The starting design is a nanobody modelled against S-adenosylmethionine decarboxylase proenzyme from Pseudomonadota, with its three CDRs and a little framework resting on two helical stretches of the target.

Target sequence: MSATVASYLPCGRHLIADLYGVAAEKLRDASSMEALLRAAAEAAGAHILFSHFHSFDAGQGITGVVLLAESHITIHTWPEHGYAALDIFICGQAQAELALQYIKQSLAATHCELNRIQRGQSKM

Starting nanobody: EVQLVESGGGVVQPGGSLRLSCVASRITFLSNFMAWYRQTPGNQRDWLATISNETLINYADSVKGRFTVSRDNAKNTVYLQMNSLRPEDTALYYCRDLLNDYWGQGTLVTVSS

Structure prediction before any mutation:
């Protein structure tokens, strides 16, 4: 009770990553993608609350979310372009960076364009 | 085939220290993502720390400030330095290769007076 002010700050790192050069088969299987993103959350030390992944018809890709006590990870894929739009919002830069590194390496992405956004901080 | 072997466990008094080692054999380099876990009786395995090959490190709140993870890539070894040990740290400690999902067999740490 007495420690709530010091331990409760709305903040988080939001990594918005475009992953390119990913083999199409890695971007089509919702079960494998769910397992991968859950593993990335575990590697980062995050607590998973729920996940759900949807496969589009004819292998057109996947969209999915992993909900975390610390926020979330989302992905949307275009297998025919070897492309995944990945978003990681987690408290603590080290946690978000670890999750990103895990996903990039597991998907064997050949190129990543990354934007880092700090959330929740006062502008001043 | 990769084999992870933990060592350094044992019996120690509260307030004591232990250093665990995890040696990865049959590979040329230690995985880019290594972690320590522990399992207490009646519970699931708990994540304790992750270390990347780029020295990004994260700890569970329960061990932050008391435990330190490090790696020596030349020796294919990950270490867990455990200080200020308490009876609730009694557990089987596991090393894990997060990228390839290999686990060691564990090393037992018992903290009792």
């Amino acid at each position: 009770m007495s420690a709530t002010v010091a331990s409760y700050l709305p903040c988080g790192r939001h990594l918005i990553a475009d992953l390119y050069g990913v083999a199409a088969e890695k971007l089509r299987d919702a079960s494998s993608m769910e397992a991968l993103l859950r593993a990335a959350a575990e590697a980062a030390g995050a607590h998973i609350l729920f996940s759900h992944f949807h496969s589009f018809d004819a292998g057109q890709g996947i969209t999915g979310v992993v909900l975390l006590a610390e926020s979330h990870i989302t992905i949307h894929t275009w297998p025919e372009h070897g492309y995944a739009a990945l978003d990681i919002f987690i408290c603590g830069q080290a946690q978000a960076e670890l999750a990103l590194q895990y996903i990039k390496q597991s998907l064997a992405a050949t190129h990543c364009e990354l934007n880092r956004i700090q959330r929740g901080q006062s502008k001043m | 085939e990769v084999q992870l072997v933990e060592s350094g466990g044992g019996v120690v008094q509260p307030g004591g220290s232990l250093r665990l080692s995890c040696v990865a054999s049959r590979i040329t380099f230690l995985s880019n993502f290594m972690a320590w876990y522990r399992q207490t009786p009646g519970n699931q395995r708990d994540w304790l720390a992750t270390i990347s090959n780029e020295t990004l490190i994260n700890y569970a709140d329960s061990v932050k400030g008391r435990f330190t993870v490090s790696r020596d890539n030349a020796k294919n070894t990950v270490y867990l330095q455990m200080n200020s040990l308490r009876p609730e740290d009694t557990a089987l400690y596991y090393c894990r290769d997060l990228l390839n999902d290999y686990w060691g067999q564990g090393t037992l740490v018992t903290v009792s007076s």

Numbering runs sequentially along each chain, with no antibody scheme. On one stretch, the binder's Arg96 forms a salt bridge with the target's Glu42, its Thr50 and Leu98 cover Ala43, and its Trp47 lies against the adjoining loop residue Gly45. On the other, the binder's Phe33 and Leu56 pack along a surface formed by the target's Glu97, Leu98, Gln101 and Tyr102. Both chains have a Leu98, so watch whose is meant.

All structures and binding effects here, however believable, are computed and not measured. Each mutant carries replacements in the binder and is compared with the incumbent, the best design up to that point.

The first mutant combines threonine 50 to aspartate, leucine 56 to tyrosine and leucine 98 to valine, and it underperforms in silico. In the starting design, Thr50 hydrogen bonds to the backbone of the target's Ala43, Leu56 lies along the target's Glu97, Leu98 and Gln101, and the binder's Leu98 covers Ala43. The mutant cannot be placed reliably. A charge beside nonpolar surface could be costly, but any of the three replacements may be responsible.

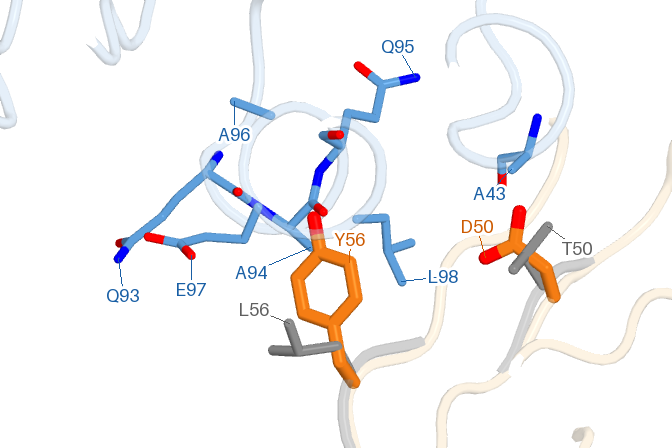
Leucine 56 to tyrosine and threonine 50 to aspartate, laid onto the earlier pose near the target's Ala43, Glu97 and Leu98, with old side chains gray, new ones orange and target residues blue. Dashes in these pictures mark polar contacts in a single prediction; only those that persist from model to model count as bonds in the text.

Arginine 96 to tyrosine, on its own, is predicted to be deleterious. Arg96 in CDR3 supplies the salt bridge to the target's Glu42, which a neutral phenol cannot reproduce. No dependable pose emerges, suggesting that the charge pair helps locate the binder.

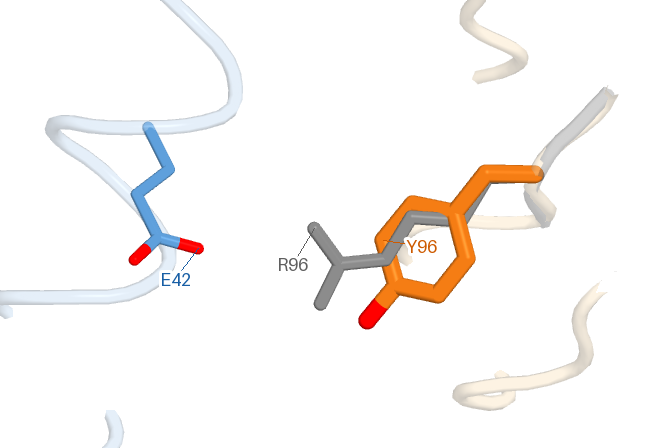
Arginine 96 to tyrosine, laid onto the earlier pose beside the target's Glu42.

With serine 52 to threonine, arginine 96 to tyrosine and leucine 98 to alanine together, the modelled interface deteriorates. Ser52 only grazes the target's Leu98 and Gln101, while alanine at 98 offers less to cover the target's Ala43. The placement is uncertain, and since the arginine replacement already underperforms alone, we learn little about the other two.

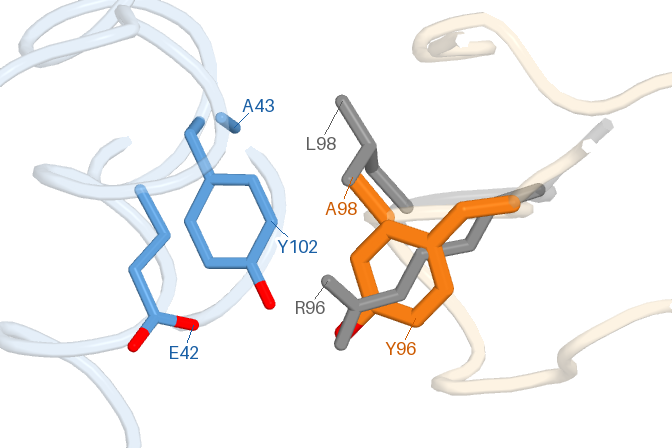
Leucine 98 to alanine and arginine 96 to tyrosine, with the target's Glu42, Ala43 and Tyr102.

A mutant with just threonine 50 to serine is predicted to bind more weakly. Thr50 in CDR2 both hydrogen bonds to the target's Ala43 backbone and packs against the target's Ala43 and Leu98. Serine keeps the hydroxyl, yet no convincing complex results. I infer that the methyl group matters, either by filling space or by orienting the hydroxyl.

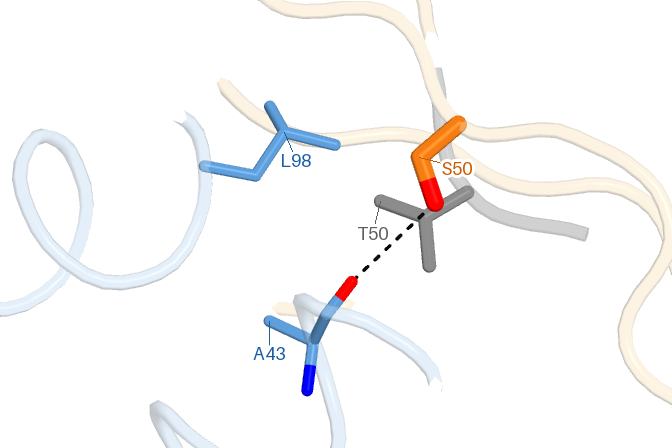
Threonine 50 to serine, with the target's Ala43 and Leu98.

Glutamate 54 to tyrosine underperforms in silico. Glu54 in CDR2 hydrogen bonds to the target's Gln101, whereas the mutant has no trustworthy pose. A bulky ring may be a poor substitute for a carboxylate at this polar spot.

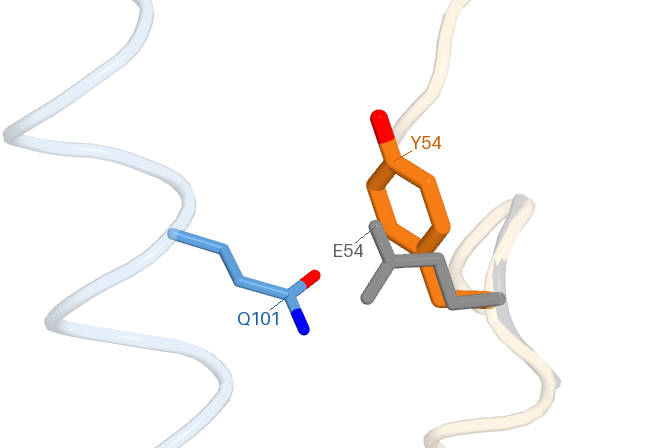
Glutamate 54 to tyrosine, laid onto the earlier pose beside the target's Gln101.

Next come phenylalanine 33 to glycine, threonine 50 to aspartate and leucine 98 to methionine, a set predicted to be deleterious. Glycine removes the CDR1 ring that lies on the target's Gln101 and Tyr102, and the other replacements alter both residues covering the target's Ala43. The binding geometry is unresolved, and the blame cannot be divided.

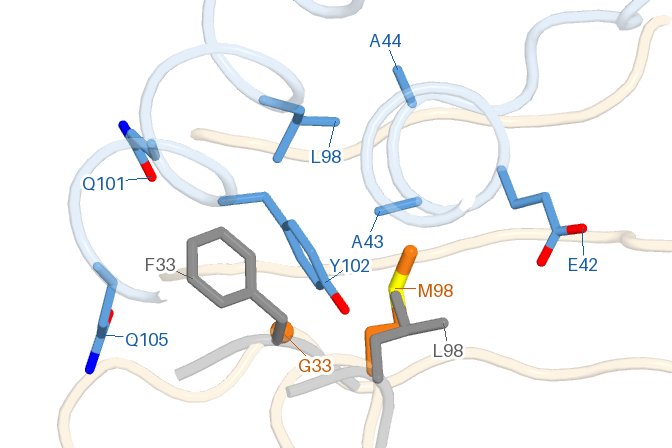
Leucine 98 to methionine and phenylalanine 33 to glycine, near the target's Ala43, Gln101 and Tyr102.

The mutant carrying phenylalanine 33 to threonine, serine 52 to threonine and leucine 56 to asparagine is predicted to bind more weakly. Phe33 and Leu56 both pack along the helix bearing the target's Gln101, and both become more polar. That plausibly costs hydrophobic contact, although there is no reliable pose to check. The starting design remains the incumbent.

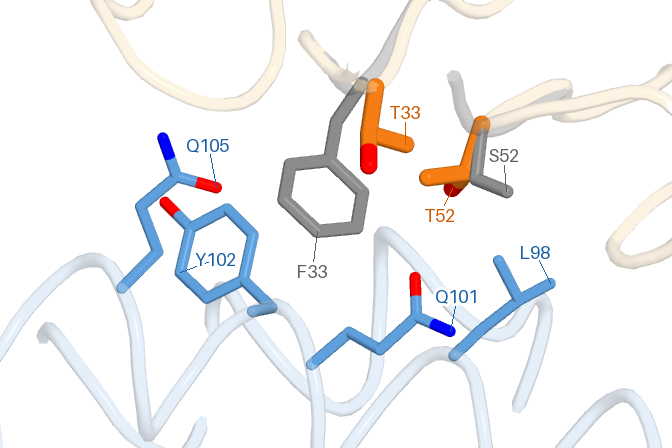
Phenylalanine 33 to threonine and serine 52 to threonine, laid onto the earlier pose near the target's Leu98, Gln101 and Tyr102.

Pairing leucine 98 to isoleucine with leucine 99 to asparagine outperforms the incumbent in silico by a wide margin. The binder's Leu98 packs on the target's Ala43 and makes a backbone hydrogen bond to Tyr102; Ile98 instead packs on Ala39, Ala43 and Tyr102, spanning both helical stretches. Position 99 moves from the target's Gln105 to Tyr102. Elsewhere, the binder's Asn53 gains a hydrogen bond to Gln105, Asn32 lets go of that residue, and Glu54 loses its bond to the target's Gln101. A better CDR3 fit is a reasonable reading, though neither replacement is tested alone. Both carry forward.

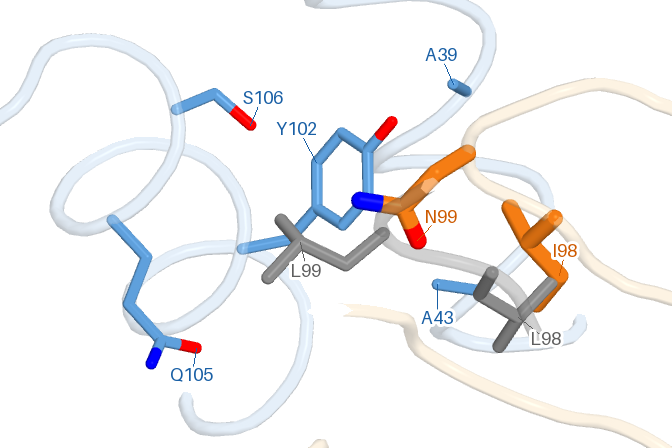
Leucine 98 to isoleucine and leucine 99 to asparagine, with the target's Ala39, Ala43, Tyr102 and Gln105.

Isoleucine 98 to threonine is predicted to be strongly deleterious. Threonine keeps the beta branch but is shorter and brings a hydroxyl to the largely nonpolar patch of the target's Ala39, Ala43 and Tyr102. The binder no longer settles into a credible pose, which suggests that this position needs hydrophobic bulk.

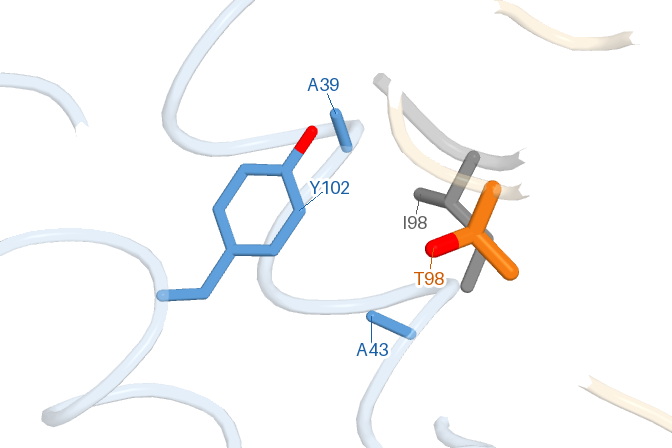
Isoleucine 98 to threonine, with the target's Ala39, Ala43 and Tyr102.

With glutamate 54 to aspartate, the modelled interface improves. By now Glu54 only brushes the target's Gln101, and Asp54 does the same, so the contacts do not explain the gain. The shorter acid joins the incumbent.

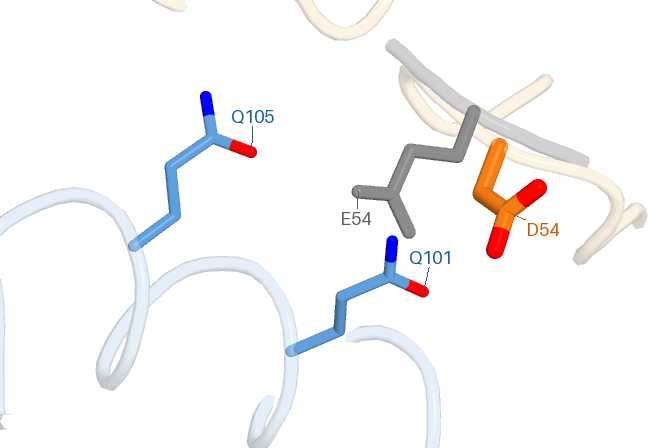
Glutamate 54 to aspartate, with the target's Gln101 and Gln105.

Phenylalanine 29 to isoleucine is predicted to be neutral. Neither side chain at this CDR1 position makes lasting contact with the target, consistent with the lack of effect. The incumbent keeps Phe29.

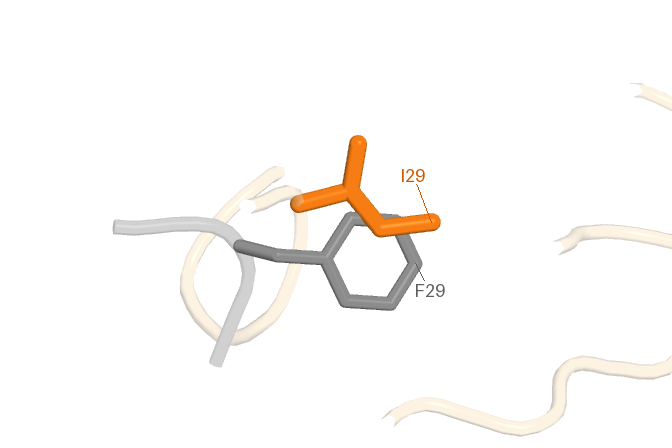
Phenylalanine 29 to isoleucine, with no target residue close enough to draw.

Combining phenylalanine 33 to isoleucine, threonine 50 to methionine and isoleucine 57 to asparagine makes the modelled interface deteriorate sharply. In the incumbent, Phe33 covers the target's Leu98, Gln101 and Tyr102, while Ile57 hardly reaches the target's Leu98. The mutant gives up both the flat ring and the Thr50 hydroxyl that bonds to the target's Ala43. Either loss could explain why its placement is doubtful.

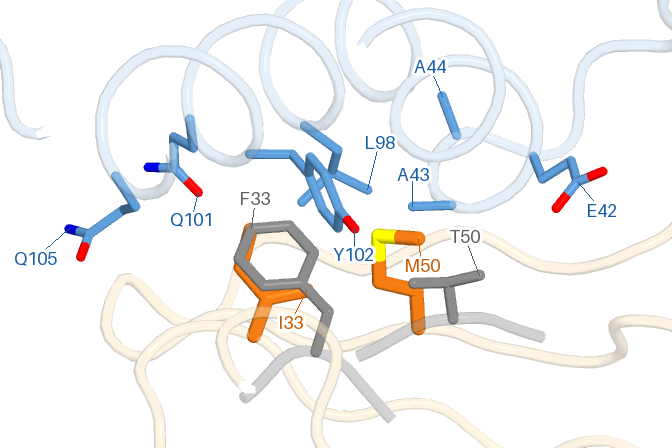
Phenylalanine 33 to isoleucine and threonine 50 to methionine, near the target's Ala43, Leu98, Gln101 and Tyr102.

Phenylalanine 33 to leucine, leucine 56 to isoleucine and asparagine 99 to aspartate together are predicted to bind much more weakly. These look conservative, but they reshape two side chains lying on the target's Leu98 and Gln101 and add a charge where Asn99 meets the target's Tyr102. No firm pose is found. Being hydrophobic may not be enough at 33 and 56, though the new charge confounds that reading.

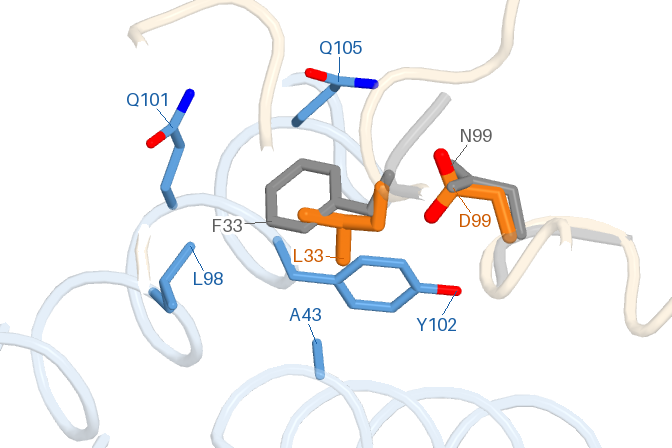
Phenylalanine 33 to leucine and asparagine 99 to aspartate, laid onto the earlier pose near the target's Gln101, Tyr102 and Gln105.

Another mutant joins leucine 30 to serine, serine 52 to alanine and asparagine 58 to glycine, and is predicted to bind much more tightly. Position 30 has no persistent target contact either way. Ala52 gives up the hydrogen bond that Ser52 makes to the target's Gln101 in the incumbent, and just brushes the target's Leu98. Gly58 sheds the asparagine's bond to the target's Ala44 backbone and its packing on Gln95, keeping only glancing contact with the target's Ala94 and Leu98. The binder's Asn53 also loses its bonds to Gln101 and Gln105.

In exchange, the binder's Trp47 gains packing on the target's Ala44 and Gln95, and its Tyr59 backbone hydrogen bonds to Gln95. Smaller side chains may let this face sit closer, but the credit belongs to the set. All three enter the incumbent.

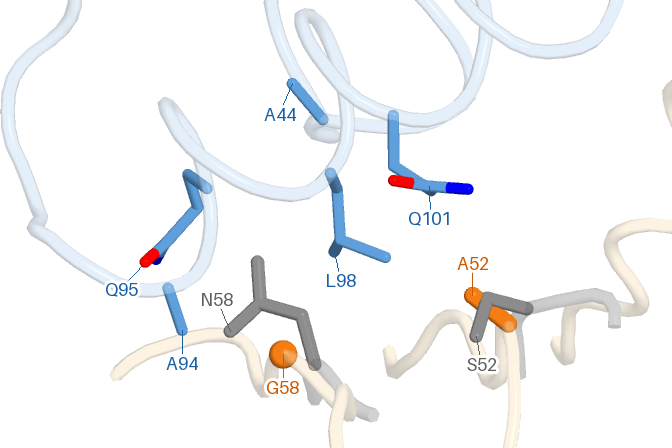
Asparagine 58 to glycine and serine 52 to alanine, with the target's Ala44, Ala94, Gln95, Leu98 and Gln101.

Tyrosine 59 to tryptophan plus arginine 96 to glutamine underperforms badly in silico. Tyr59 bonds to the target's Gln95 through its backbone, which tryptophan could in principle also do, but glutamine cannot form the salt bridge to Glu42. With no secure pose to inspect, I suspect the missing charge, given the earlier tyrosine result at 96.

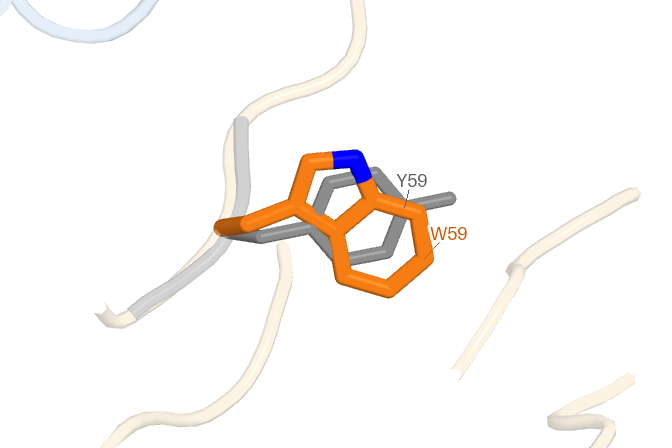
Tyrosine 59 to tryptophan, laid onto the earlier pose, with no target residue close enough to draw.

The combination of phenylalanine 33 to tyrosine, leucine 56 to phenylalanine and tyrosine 59 to phenylalanine is predicted to be highly deleterious. Tyr33 still packs on the target's Leu98 and Tyr102 and adds a hydrogen bond to the Tyr102 backbone, but no longer packs on Gln101. Phe56 keeps the target's Glu97 and Gln101 while losing its Leu98, and Phe59 preserves the backbone bond to Gln95. The new hydrogen bond apparently does not make up for the disturbed packing.

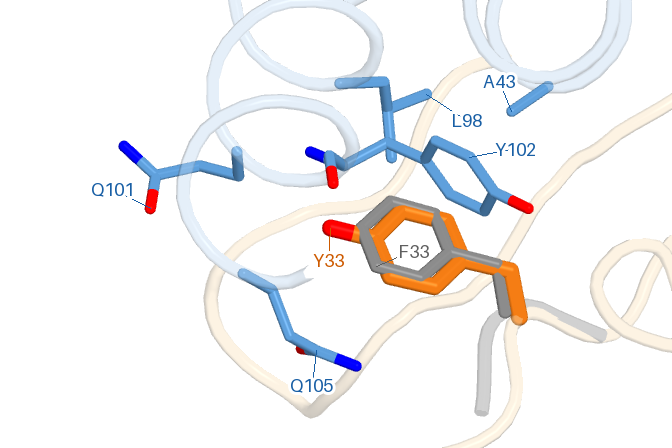
Phenylalanine 33 to tyrosine, near the target's Leu98, Gln101 and Tyr102.

With phenylalanine 29 to lysine, glycine 58 to asparagine and asparagine 99 to glutamate, the modelled interface deteriorates markedly. Position 29 stays clear of the target. Asn58 packs on the target's Ala94 and Gln95, and Glu99 turns faint contacts into packing on Tyr102 and a hydrogen bond to Gln105. However, the binder's Ser31 loses its backbone bond to Gln105, and its Trp47 comes off Ala44 and Gln95. Those Trp47 contacts arrive with Gly58 and leave with it, suggesting that asparagine props this region apart, though neither mutant isolates position 58.

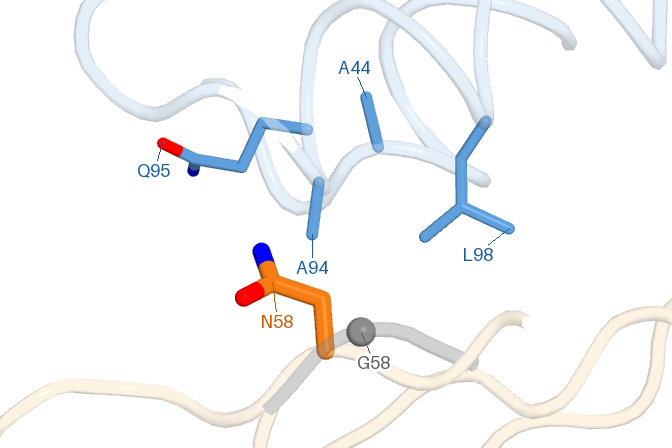
Glycine 58 to asparagine, with the target's Ala44, Ala94, Gln95 and Leu98.

The best design overall therefore carries leucine 30 to serine, serine 52 to alanine, glutamate 54 to aspartate, asparagine 58 to glycine, leucine 98 to isoleucine and leucine 99 to asparagine. It has a confidently modelled interface and is predicted to bind much more tightly than the starting design.

Final nanobody: EVQLVESGGGVVQPGGSLRLSCVASRITFSSNFMAWYRQTPGNQRDWLATIANDTLIGYADSVKGRFTVSRDNAKNTVYLQMNSLRPEDTALYYCRDINNDYWGQGTLVTVSS

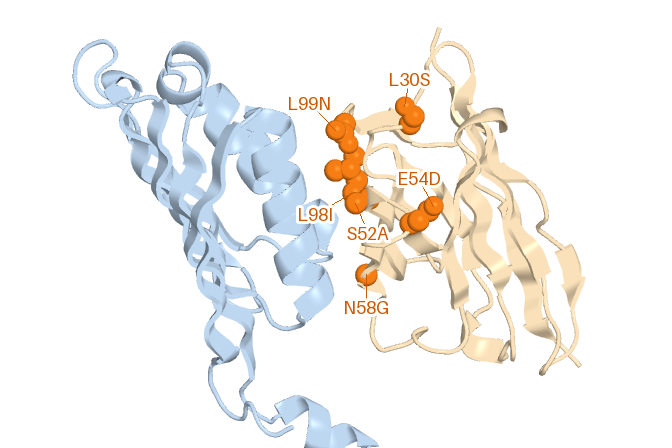
The whole final complex, with the target pale blue, the binder pale orange and side chains that differ from the start shown as orange spheres.

For this target, the predictions favor close-fitting hydrophobic side chains across the two helical stretches, supported by a few polar anchors. The best evidence is for a positive charge at the binder's Arg96 opposite Glu42, the hydroxyl and methyl of its Thr50 at Ala43, and the nonpolar bulk of its Ile98 against Ala43 and Tyr102. Its Phe33 and Leu56 cover the target's Leu98 and Gln101, and every mutant altering them underperforms, though always alongside other replacements. The binder's Trp47 packs on Ala44, Gly45 and Gln95, apparently helped by glycine at 58, while the backbones of its Ser31 and Tyr59 bond to Gln105 and Gln95. At the margins, the favored design has alanine at 52, aspartate at 54 and asparagine at 99.

The predictions argue against neutralizing position 96, trimming 50, making 98 small and polar, or putting tyrosine at 54. They also caution against enlarging 58 or trading established packing for an extra side-chain hydrogen bond.